Scientist: How does a nanobody grip a helical surface where greasy and aromatic side chains lie among charged ones? It has to cover the former without stranding the latter away from water. The target is a bAvd-like domain-containing protein from candidate-phyla bacteria.

Target sequence: MIHKIYELYKSFHDFLRLFPKSEKYSLGQKIENTILEILEFSLQAASASKQEKTALLKTTDIKLNLLKILIRLANEIKAIDNKKYLILQEKLQEIGKMIGGWMRYLN

Starting nanobody sequence: QLQLVESGGGLVQAGGSMRLSCAASGSIFYDLVGWHRQAPGKQRELVAAIMDLIILYDDSVKGRFTISRDNTKNTVYLQMNSLKVEDTAVYYCARIRFTIREEKLYWGQGTQVTVSS

The predicted pose of the binder on its target:
Amino acid sequence: MIHKIYELYKSFHDFLRLFPKSEKYSLGQKIENTILEILEFSLQAASASKQEKTALLKTTDIKLNLLKILIRLANEIKAIDNKKYLILQEKLQEIGKMIGGWMRYLN
Amino acid sequence: QLQLVESGGGLVQAGGSMRLSCAASGSIFYDLVGWHRQAPGKQRELVAAIMDLIILYDDSVKGRFTISRDNTKNTVYLQMNSLKVEDTAVYYCARIRFTIREEKLYWGQGTQVTVSS
């Protein structure tokens, strides 16, 4: 999971270079910061207690859903093309399933 | 074709140690792999699980059991220390593989662990 979030960040960081100047420091920075928050919460969850892990994974899931919305917006305003959008959405879907798998074990 | 083969079970005295192995066909690096146990007359319960850098233990085994993974052998281990009679159960390896289209749960056949006083 953490390695997949790291790869998502690398891909988005590469795409951010090509953002329109008007969006780079607003929507682009918000997306980048949201990915880094997801990575931070996932690292905290790695060694957390069962109860703390449940709360951290729930928060991570909420942030991932926000990230899906922001990346859709980035595509709609043409900050990223359809090919880049699909690359990011496939990575997001995989991460989402991993979070769901953990939450299933935590009840 | 996904296969899970548990090994390492048997009889051990209370306070003793035992290591279970779960050998998987194919790579397990991104899979959720866990150990579950079922004592006679009880429901199957999660003991420990690992995916990537994230590890979970049930409270009843925390500090006594250690889950680890060898990616070169596609094998997950459960090191069980300070064993108690209440740890007596059939231990099952379970694997969830994640794909873009679906996630699928696979079970091993189980290995008996018996802890005597």
């Amino acid at each position: 999971m953490i390695h997949k979030i790291y790869e998502l960040y690398k891909s988005f960081h590469d795409f951010l270079r090509l953002f329109p100047k008007s969006e780079k420091y607003s929507l682009g920075q918000k997306i980048e910061n949201t990915i880094l928050e997801i990575l931070e919460f996932s690292l905290q969850a790695a060694s957390a207690s069962k109860q703390e892990k449940t709360a951290l994974l729930k928060t991570t899931d909420i942030k991932l859903n926000l990230l899906k919305i922001l990346i859709r917006l980035a595509n709609e305003i043409k900050a990223i093309d359809n090919k880049k959008y699909l690359i990011l959405q496939e990575k997001l879907q995989e991460i989402g399933k991993m979070i769901g798998g953990w939450m299933r074990y935590l009840n | 074709q996904l296969q899970l083969v548990e090994s390492g079970g048997g009889l051990v005295q209370a306070g003793g140690s035992m290591r279970l192995s779960c050998a998987a066909s194919g790579s397990i690096f991104y899979d959720l792999v866990g150990w579950h146990r079922q004592a006679p007359g009880k429901q199957r319960e999660l003991v420990a699980a690992i995916m990537d850098l994230i590890i979970l233990y049930d409270d009843s085994v925390k500090g006594r059991f250690t889950i680890s993974r060898d990616n070169t052998k596609n094998t997950v281990y459960l090191q069980m220390n300070s064993l108690k009679v209440e740890d007596t159960a059939v231990y099952y390896c379970a694997r969830i593989r994640f794909t873009i289209r679906e996630e699928k749960l696979y079970w091993g056949q189980g290995t008996q662990v018996t802890v005597s006083s």

Colleague: Every structure and binding outcome we discuss comes from computation, with no measurement behind it. Numbering is sequential along each chain rather than by an antibody scheme. Each candidate is built on the current lead and compared with it, beginning with the starting design.

Scientist: What about E to G at position 103, in the binder's CDR3? That glutamate forms a salt bridge with target R104.

Colleague: Predicted affinity decreases, and no reliable bound arrangement emerges. Glycine removes the charge and loosens the backbone, and either could be responsible.

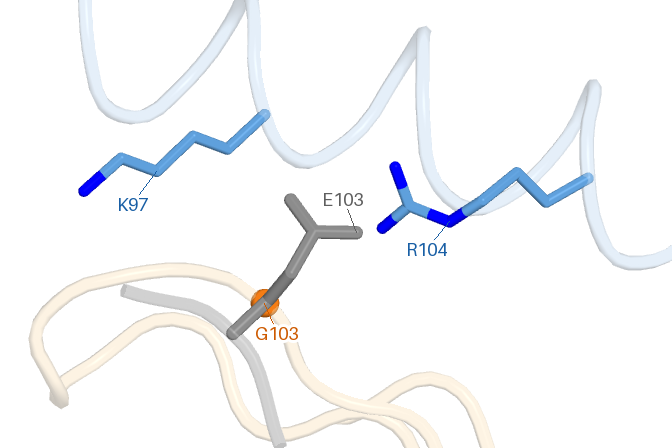
E to G at position 103, with the old side chain in gray, the new residue in orange, and target K97 and R104 in blue. Each close-up shows one of several predicted models, with close polar atoms joined by dashes; a bond that most other predictions lack is treated as absent in the text.

Scientist: And L to D at position 56, in CDR2? The leucine rests against target K50, K53, W102 and L106.

Colleague: The modelled interaction is about the same, so the leucine stays. Aspartate keeps only the L106 contact, while binder H36 gains a hydrogen bond to target Y105. The leucine's broad packing seems dispensable.

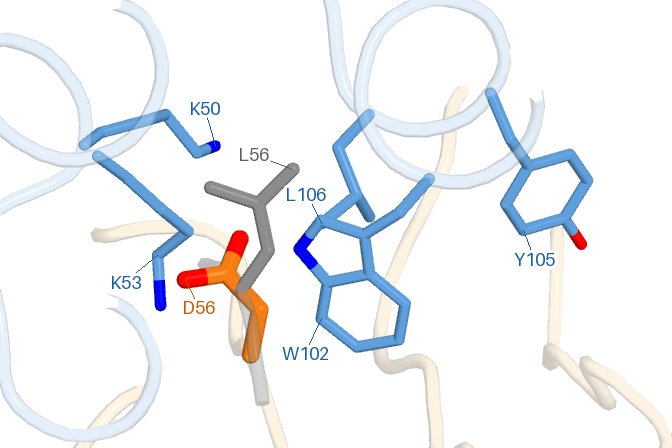
L to D at position 56, with target K50, K53, W102, Y105 and L106.

Scientist: In CDR1, L32 lies against target G101, W102 and Y105. What does L to I at position 32 do?

Colleague: The calculation disfavors it and cannot place the binder with confidence. Isoleucine is just as greasy but branches next to the backbone, which may fit poorly here.

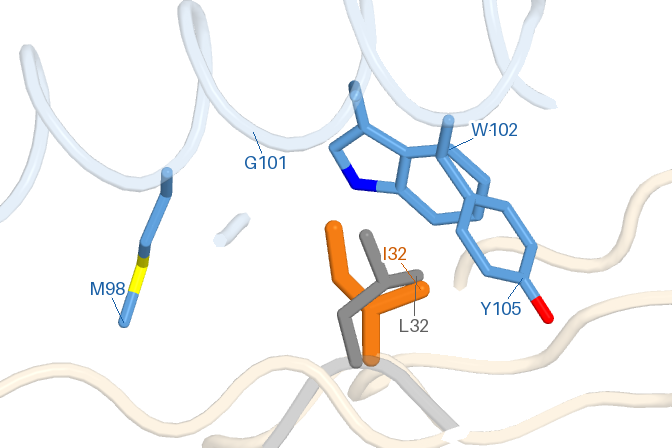
L to I at position 32, with target M98, G101, W102 and Y105.

Scientist: Take L to V at position 56 with L to V at position 105. Binder L56 meets target K50, K53, W102 and L106, while L105 in CDR3 only grazes target Y105.

Colleague: The modelled interaction gets weaker, and the new contacts are uncertain. Both side chains become shorter and branch earlier, but I cannot assign the loss to either one.

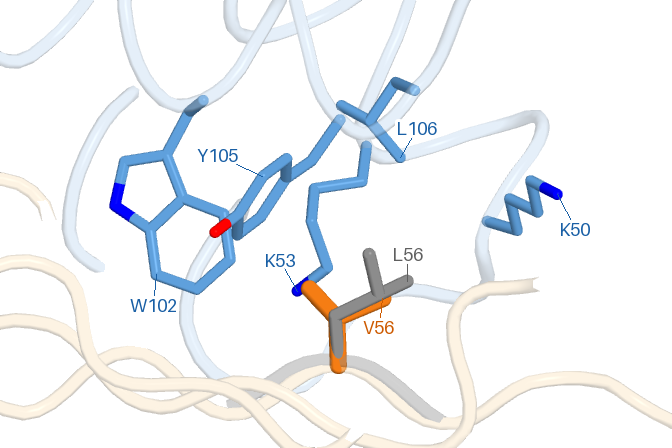
L to V at position 56, overlaid on the current lead's pose, with target K50, K53, W102 and L106.

Scientist: Suppose L to I at position 32 comes with E to D at position 102. The leucine touches target G101, W102 and Y105, and the CDR3 glutamate hardly reaches target K97.

Colleague: Predicted affinity decreases, with no dependable geometry to inspect. The isoleucine is disfavored by itself, and shortening the acid evidently does not rescue it.

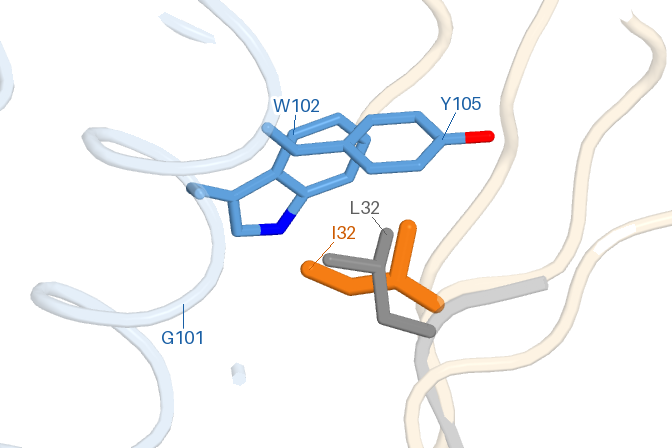
L to I at position 32, with target G101, W102 and Y105.

Scientist: How about L to W at position 53 plus A to W at position 94? L53 in CDR2 contacts target I2 and H3, and A94 in CDR3 just brushes target Y105.

Colleague: This pair is disfavored by the calculation, and the binder's placement is unresolved. There may be too little room for an indole ring at one or both positions.

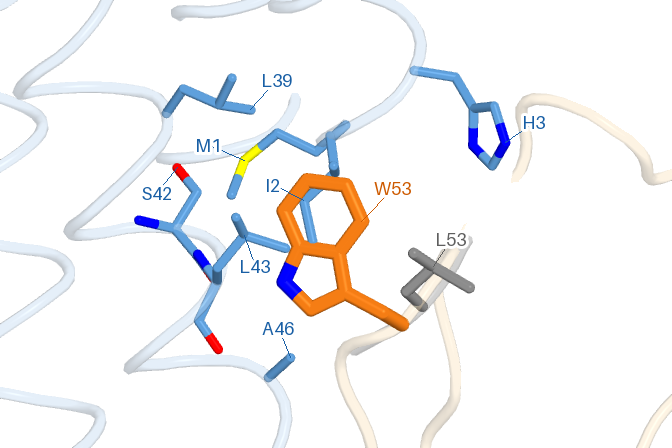
L to W at position 53, overlaid on the current lead's pose, with target residues including I2, H3, L43 and A46.

Scientist: I96 in CDR3 leans on target Y105. What happens with I to L at position 96?

Colleague: The modelled interaction gets weaker. No trustworthy pose shows why, but since size and greasiness are preserved, side-chain shape probably matters.

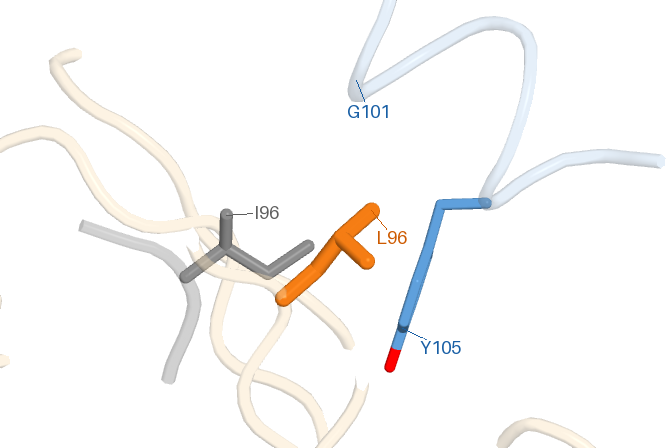
I to L at position 96, with target G101 and Y105.

Scientist: Consider Y to W at position 30 with I to D at position 100. Y30 in CDR1 touches target K4 and M98. I100 in CDR3 touches target E90, and its backbone hydrogen-bonds to target K97.

Colleague: Predicted affinity decreases, and the complex is too uncertain to read. An aspartate near target E90 could be repelled, though the larger ring is also a suspect.

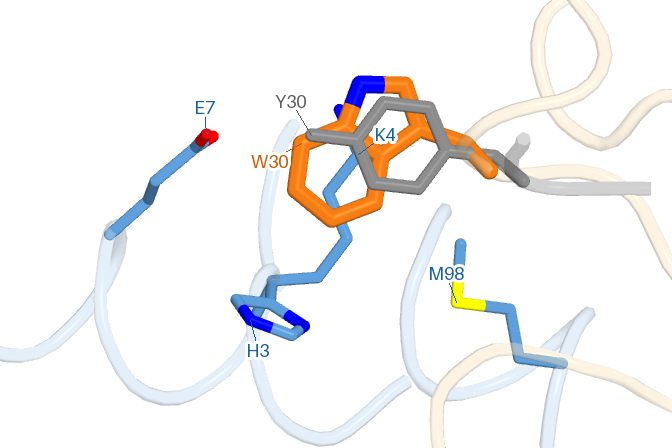
Y to W at position 30, with target H3, K4, E7 and M98.

Scientist: What of D to E at position 52 with L to Y at position 56? D52 in CDR2 hydrogen-bonds to the backbone of target M1, I2 and H3 and to the H3 side chain, and rests against M1 and H3. Binder L56 meets target K50, K53, W102 and L106.

Colleague: Predicted affinity is essentially unchanged, and neither mutation is kept. Glutamate retains the backbone bonds but loses the one to the H3 side chain. Tyrosine keeps the leucine's partners except K53, and binder Y30 now reaches target H3. Either acid appears able to hold the start of the target chain.

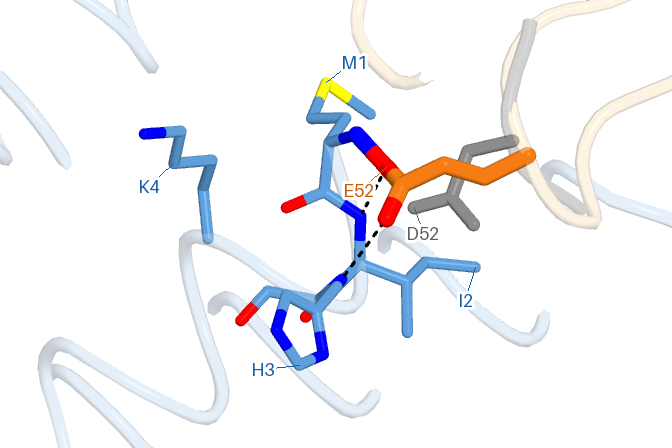
D to E at position 52, with target M1, I2, H3 and K4.

Scientist: Back to the glutamate paired with target R104: what about E to N at position 103?

Colleague: The calculation disfavors it and gives no convincing pose. Asparagine is polar and less flexible than glycine, yet both fall short, which suggests that the negative charge, and perhaps its reach, matters.

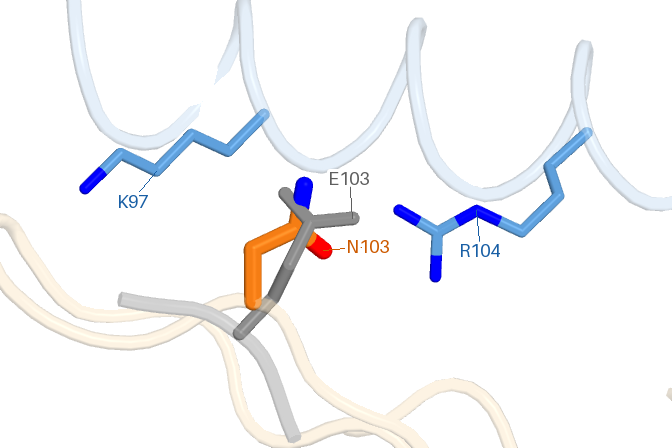
E to N at position 103, with target K97 and R104.

Scientist: And L to V at position 32, where the leucine sits against target G101, W102 and Y105?

Colleague: The modelled interaction gets weaker, leaving the contacts undefined. Valine shares isoleucine's branch beside the backbone, adding to the suspicion that this shape is unwelcome.

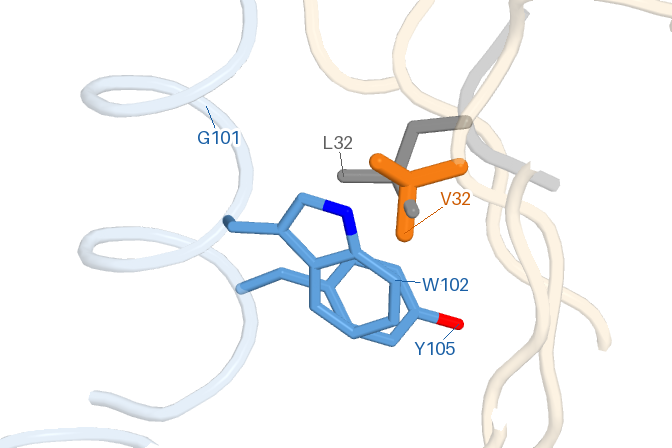
L to V at position 32, with target G101, W102 and Y105.

Scientist: Another candidate combines Y to A at position 30 and I to L at position 50. The tyrosine contacts target K4 and M98, while the CDR2 isoleucine scarcely meets target W102.

Colleague: Predicted affinity decreases, with no settled binding arrangement. Losing the ring may cost packing, or the leucine may disturb CDR2. This candidate cannot separate those explanations.

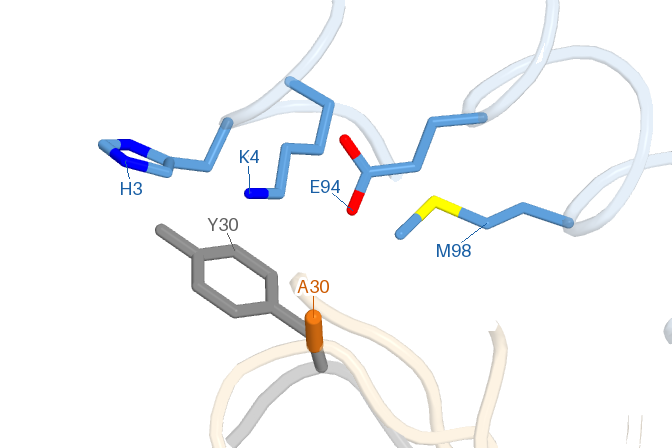
Y to A at position 30, with target H3, K4, E94 and M98.

Scientist: What does I to A at position 100 do? That isoleucine lies against target E90, with a backbone hydrogen bond to target K97.

Colleague: The modelled interaction gets much stronger, and this becomes the current lead. Alanine still touches E90, but the backbone bonds from binder positions 99 and 100 to K97 disappear. Binder Y30 also loses target M98, and binder I96 eases off target Y105. These contacts do not explain the gain. Possibly a small side chain lets CDR3 settle with less strain.

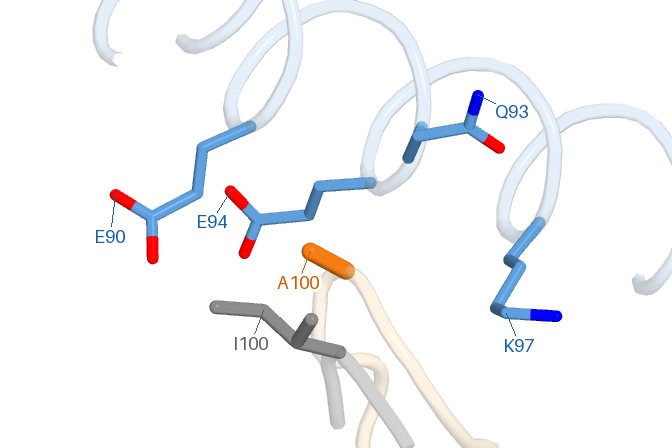
I to A at position 100, with target E90, Q93, E94 and K97.

Scientist: On that lead, take M to Q at position 51 with D to E at position 52. M51 in CDR2 touches target M1, M98 and W102. Binder D52 bonds to the backbone of target M1, I2 and H3, and to the H3 side chain.

Colleague: Predicted affinity increases, and both mutations carry forward. Glutamine gives up M98 but keeps M1 and W102, adding a hydrogen bond to W102. Glutamate preserves the backbone bonds, though not the H3 side-chain bond, and binder Y30 gains contact with target H3. A polar partner for the tryptophan is a plausible reason, but neither mutation appears alone, so the credit belongs to the pair.

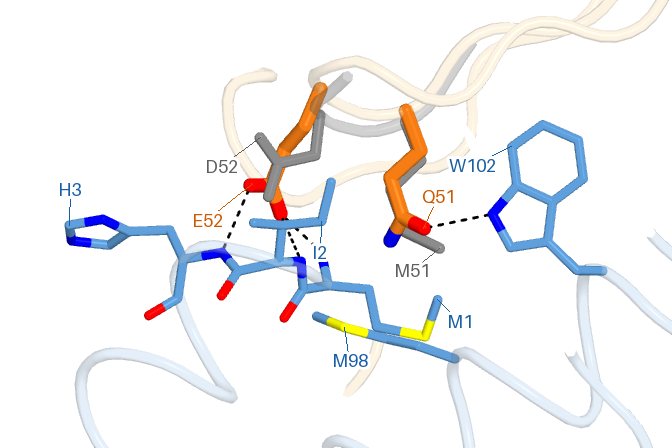
M to Q at position 51 and D to E at position 52, with target M1, I2, H3, M98 and W102.

Scientist: A49 in CDR2 sits against target W102 and Y105. How does A to M at position 49 fare?

Colleague: The calculation has no real preference, so alanine stays. Methionine touches the same rings, while binder L32 loses target G101. The extra bulk seems to fit without adding anything.

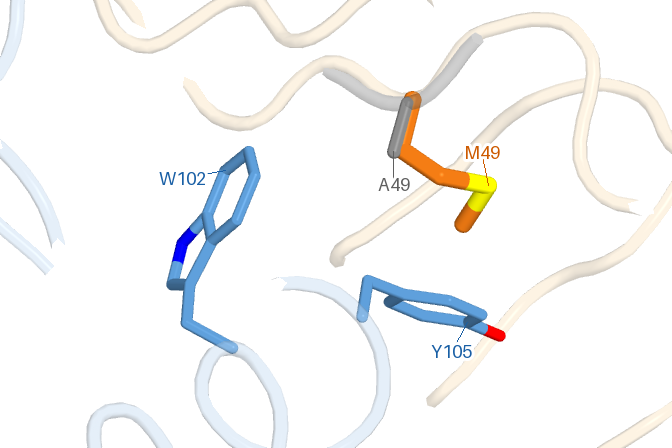
A to M at position 49, with target W102 and Y105.

Scientist: What about L to N at position 32? In the current lead, the leucine still meets target G101, W102 and Y105.

Colleague: Predicted affinity holds roughly level, and leucine is retained. Asparagine touches only W102, and binder Q51 and I54 lose target M1 and I2, respectively. So greasiness seems optional here. Like leucine, asparagine branches farther out than isoleucine or valine, which may explain the tolerance, although the lead has also changed since those candidates.

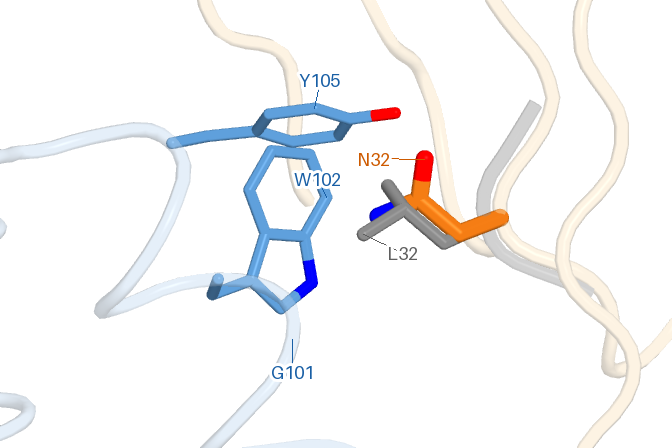
L to N at position 32, with target G101, W102 and Y105.

Scientist: F29 in CDR1 rests on target H3. What follows from F to Y at position 29?

Colleague: The modelled interaction gets weaker. Tyrosine makes no consistent contact with the target, and binder L32 slips off target G101. The added hydroxyl may need water or room, drawing the ring away.

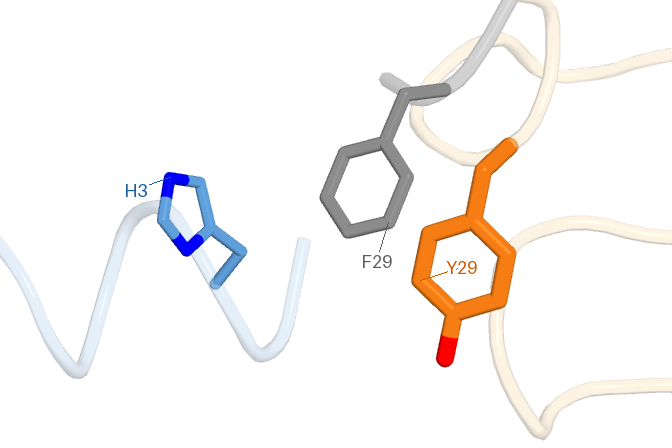
F to Y at position 29, with target H3.

Scientist: Binder I96 now only skims target Y105. How does I to L at position 96 do in this setting?

Colleague: It is again disfavored by the calculation, even though leucine does settle against Y105. The added contact does not account for the result, and leucine may simply suit the loop less well.

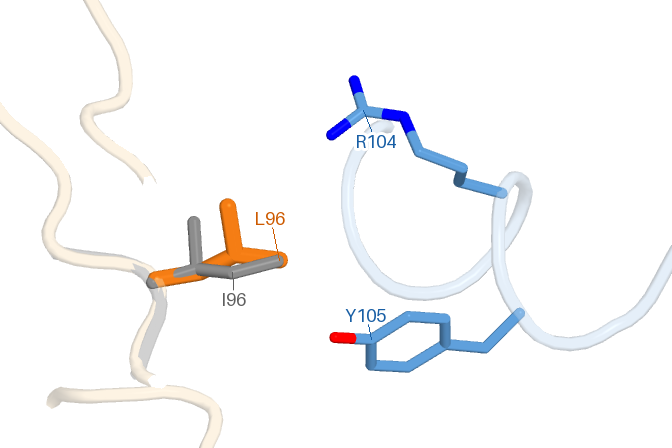
I to L at position 96, with target R104 and Y105.

Scientist: And I to R at position 96, from that same glancing contact with target Y105?

Colleague: Predicted affinity increases, making this the current lead. Arginine both lies against Y105 and hydrogen-bonds to it, although its charge comes close to the positive target R104. Since leucine's packing does not help, the hydrogen bond likely contributes. Binder E103, still paired with R104, may soften the repulsion.

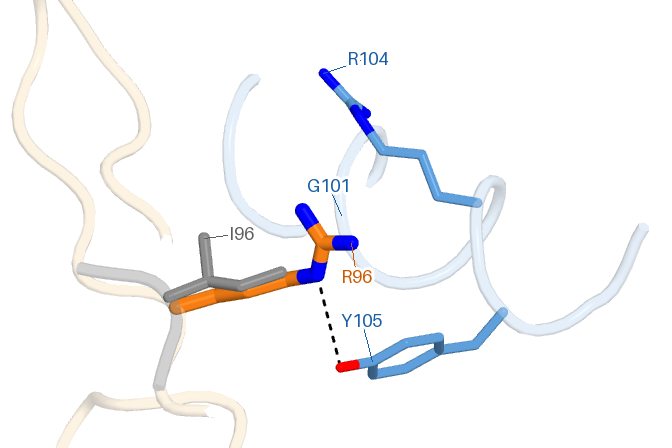
I to R at position 96, with target G101, R104 and Y105.

Scientist: Which design ranks highest overall?

Colleague: The one carrying M to Q at position 51, D to E at position 52, I to R at position 96 and I to A at position 100. Its modelled interaction is much stronger than the starting design's, and its interface is predicted with confidence.

Its sequence: QLQLVESGGGLVQAGGSMRLSCAASGSIFYDLVGWHRQAPGKQRELVAAIQELIILYDDSVKGRFTISRDNTKNTVYLQMNSLKVEDTAVYYCARRRFTAREEKLYWGQGTQVTVSS

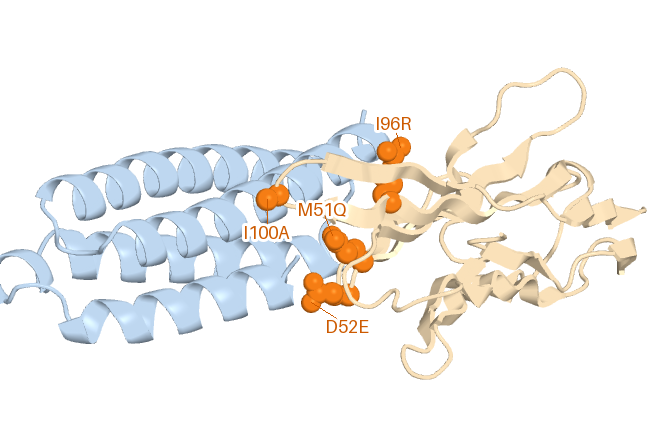
The whole final complex, with the target in pale blue, the binder in pale orange, and side chains that differ from the start as orange spheres.

Scientist: So what does this target want from a binder?

Colleague: The predictions favor surrounding target W102 and Y105 with both packing and hydrogen bonds. Binder L32, H36, L46, A49, I54 and L56 supply packing, Q51 bonds to W102, and R96 bonds to Y105. Alongside, binder F98 covers target K97, M98 and G101, and the backbone of binder I55 bonds to target K53, though no candidate probes either. The predictions also favor an acid at binder position 52 for the start of the target chain, glutamate at 103 for target R104, phenylalanine at 29 for target H3, and a small alanine at 100 beside target E90. Binder positions 49 and 56 allow some variety.

The calculation argues against removing the charge at binder position 103, branching next to the backbone at 32, leucine at 96 and tyrosine at 29. Replacing binder Y30, or placing tryptophan at 53 or 94 or aspartate at 100, also looks risky, but that evidence comes only from paired mutations.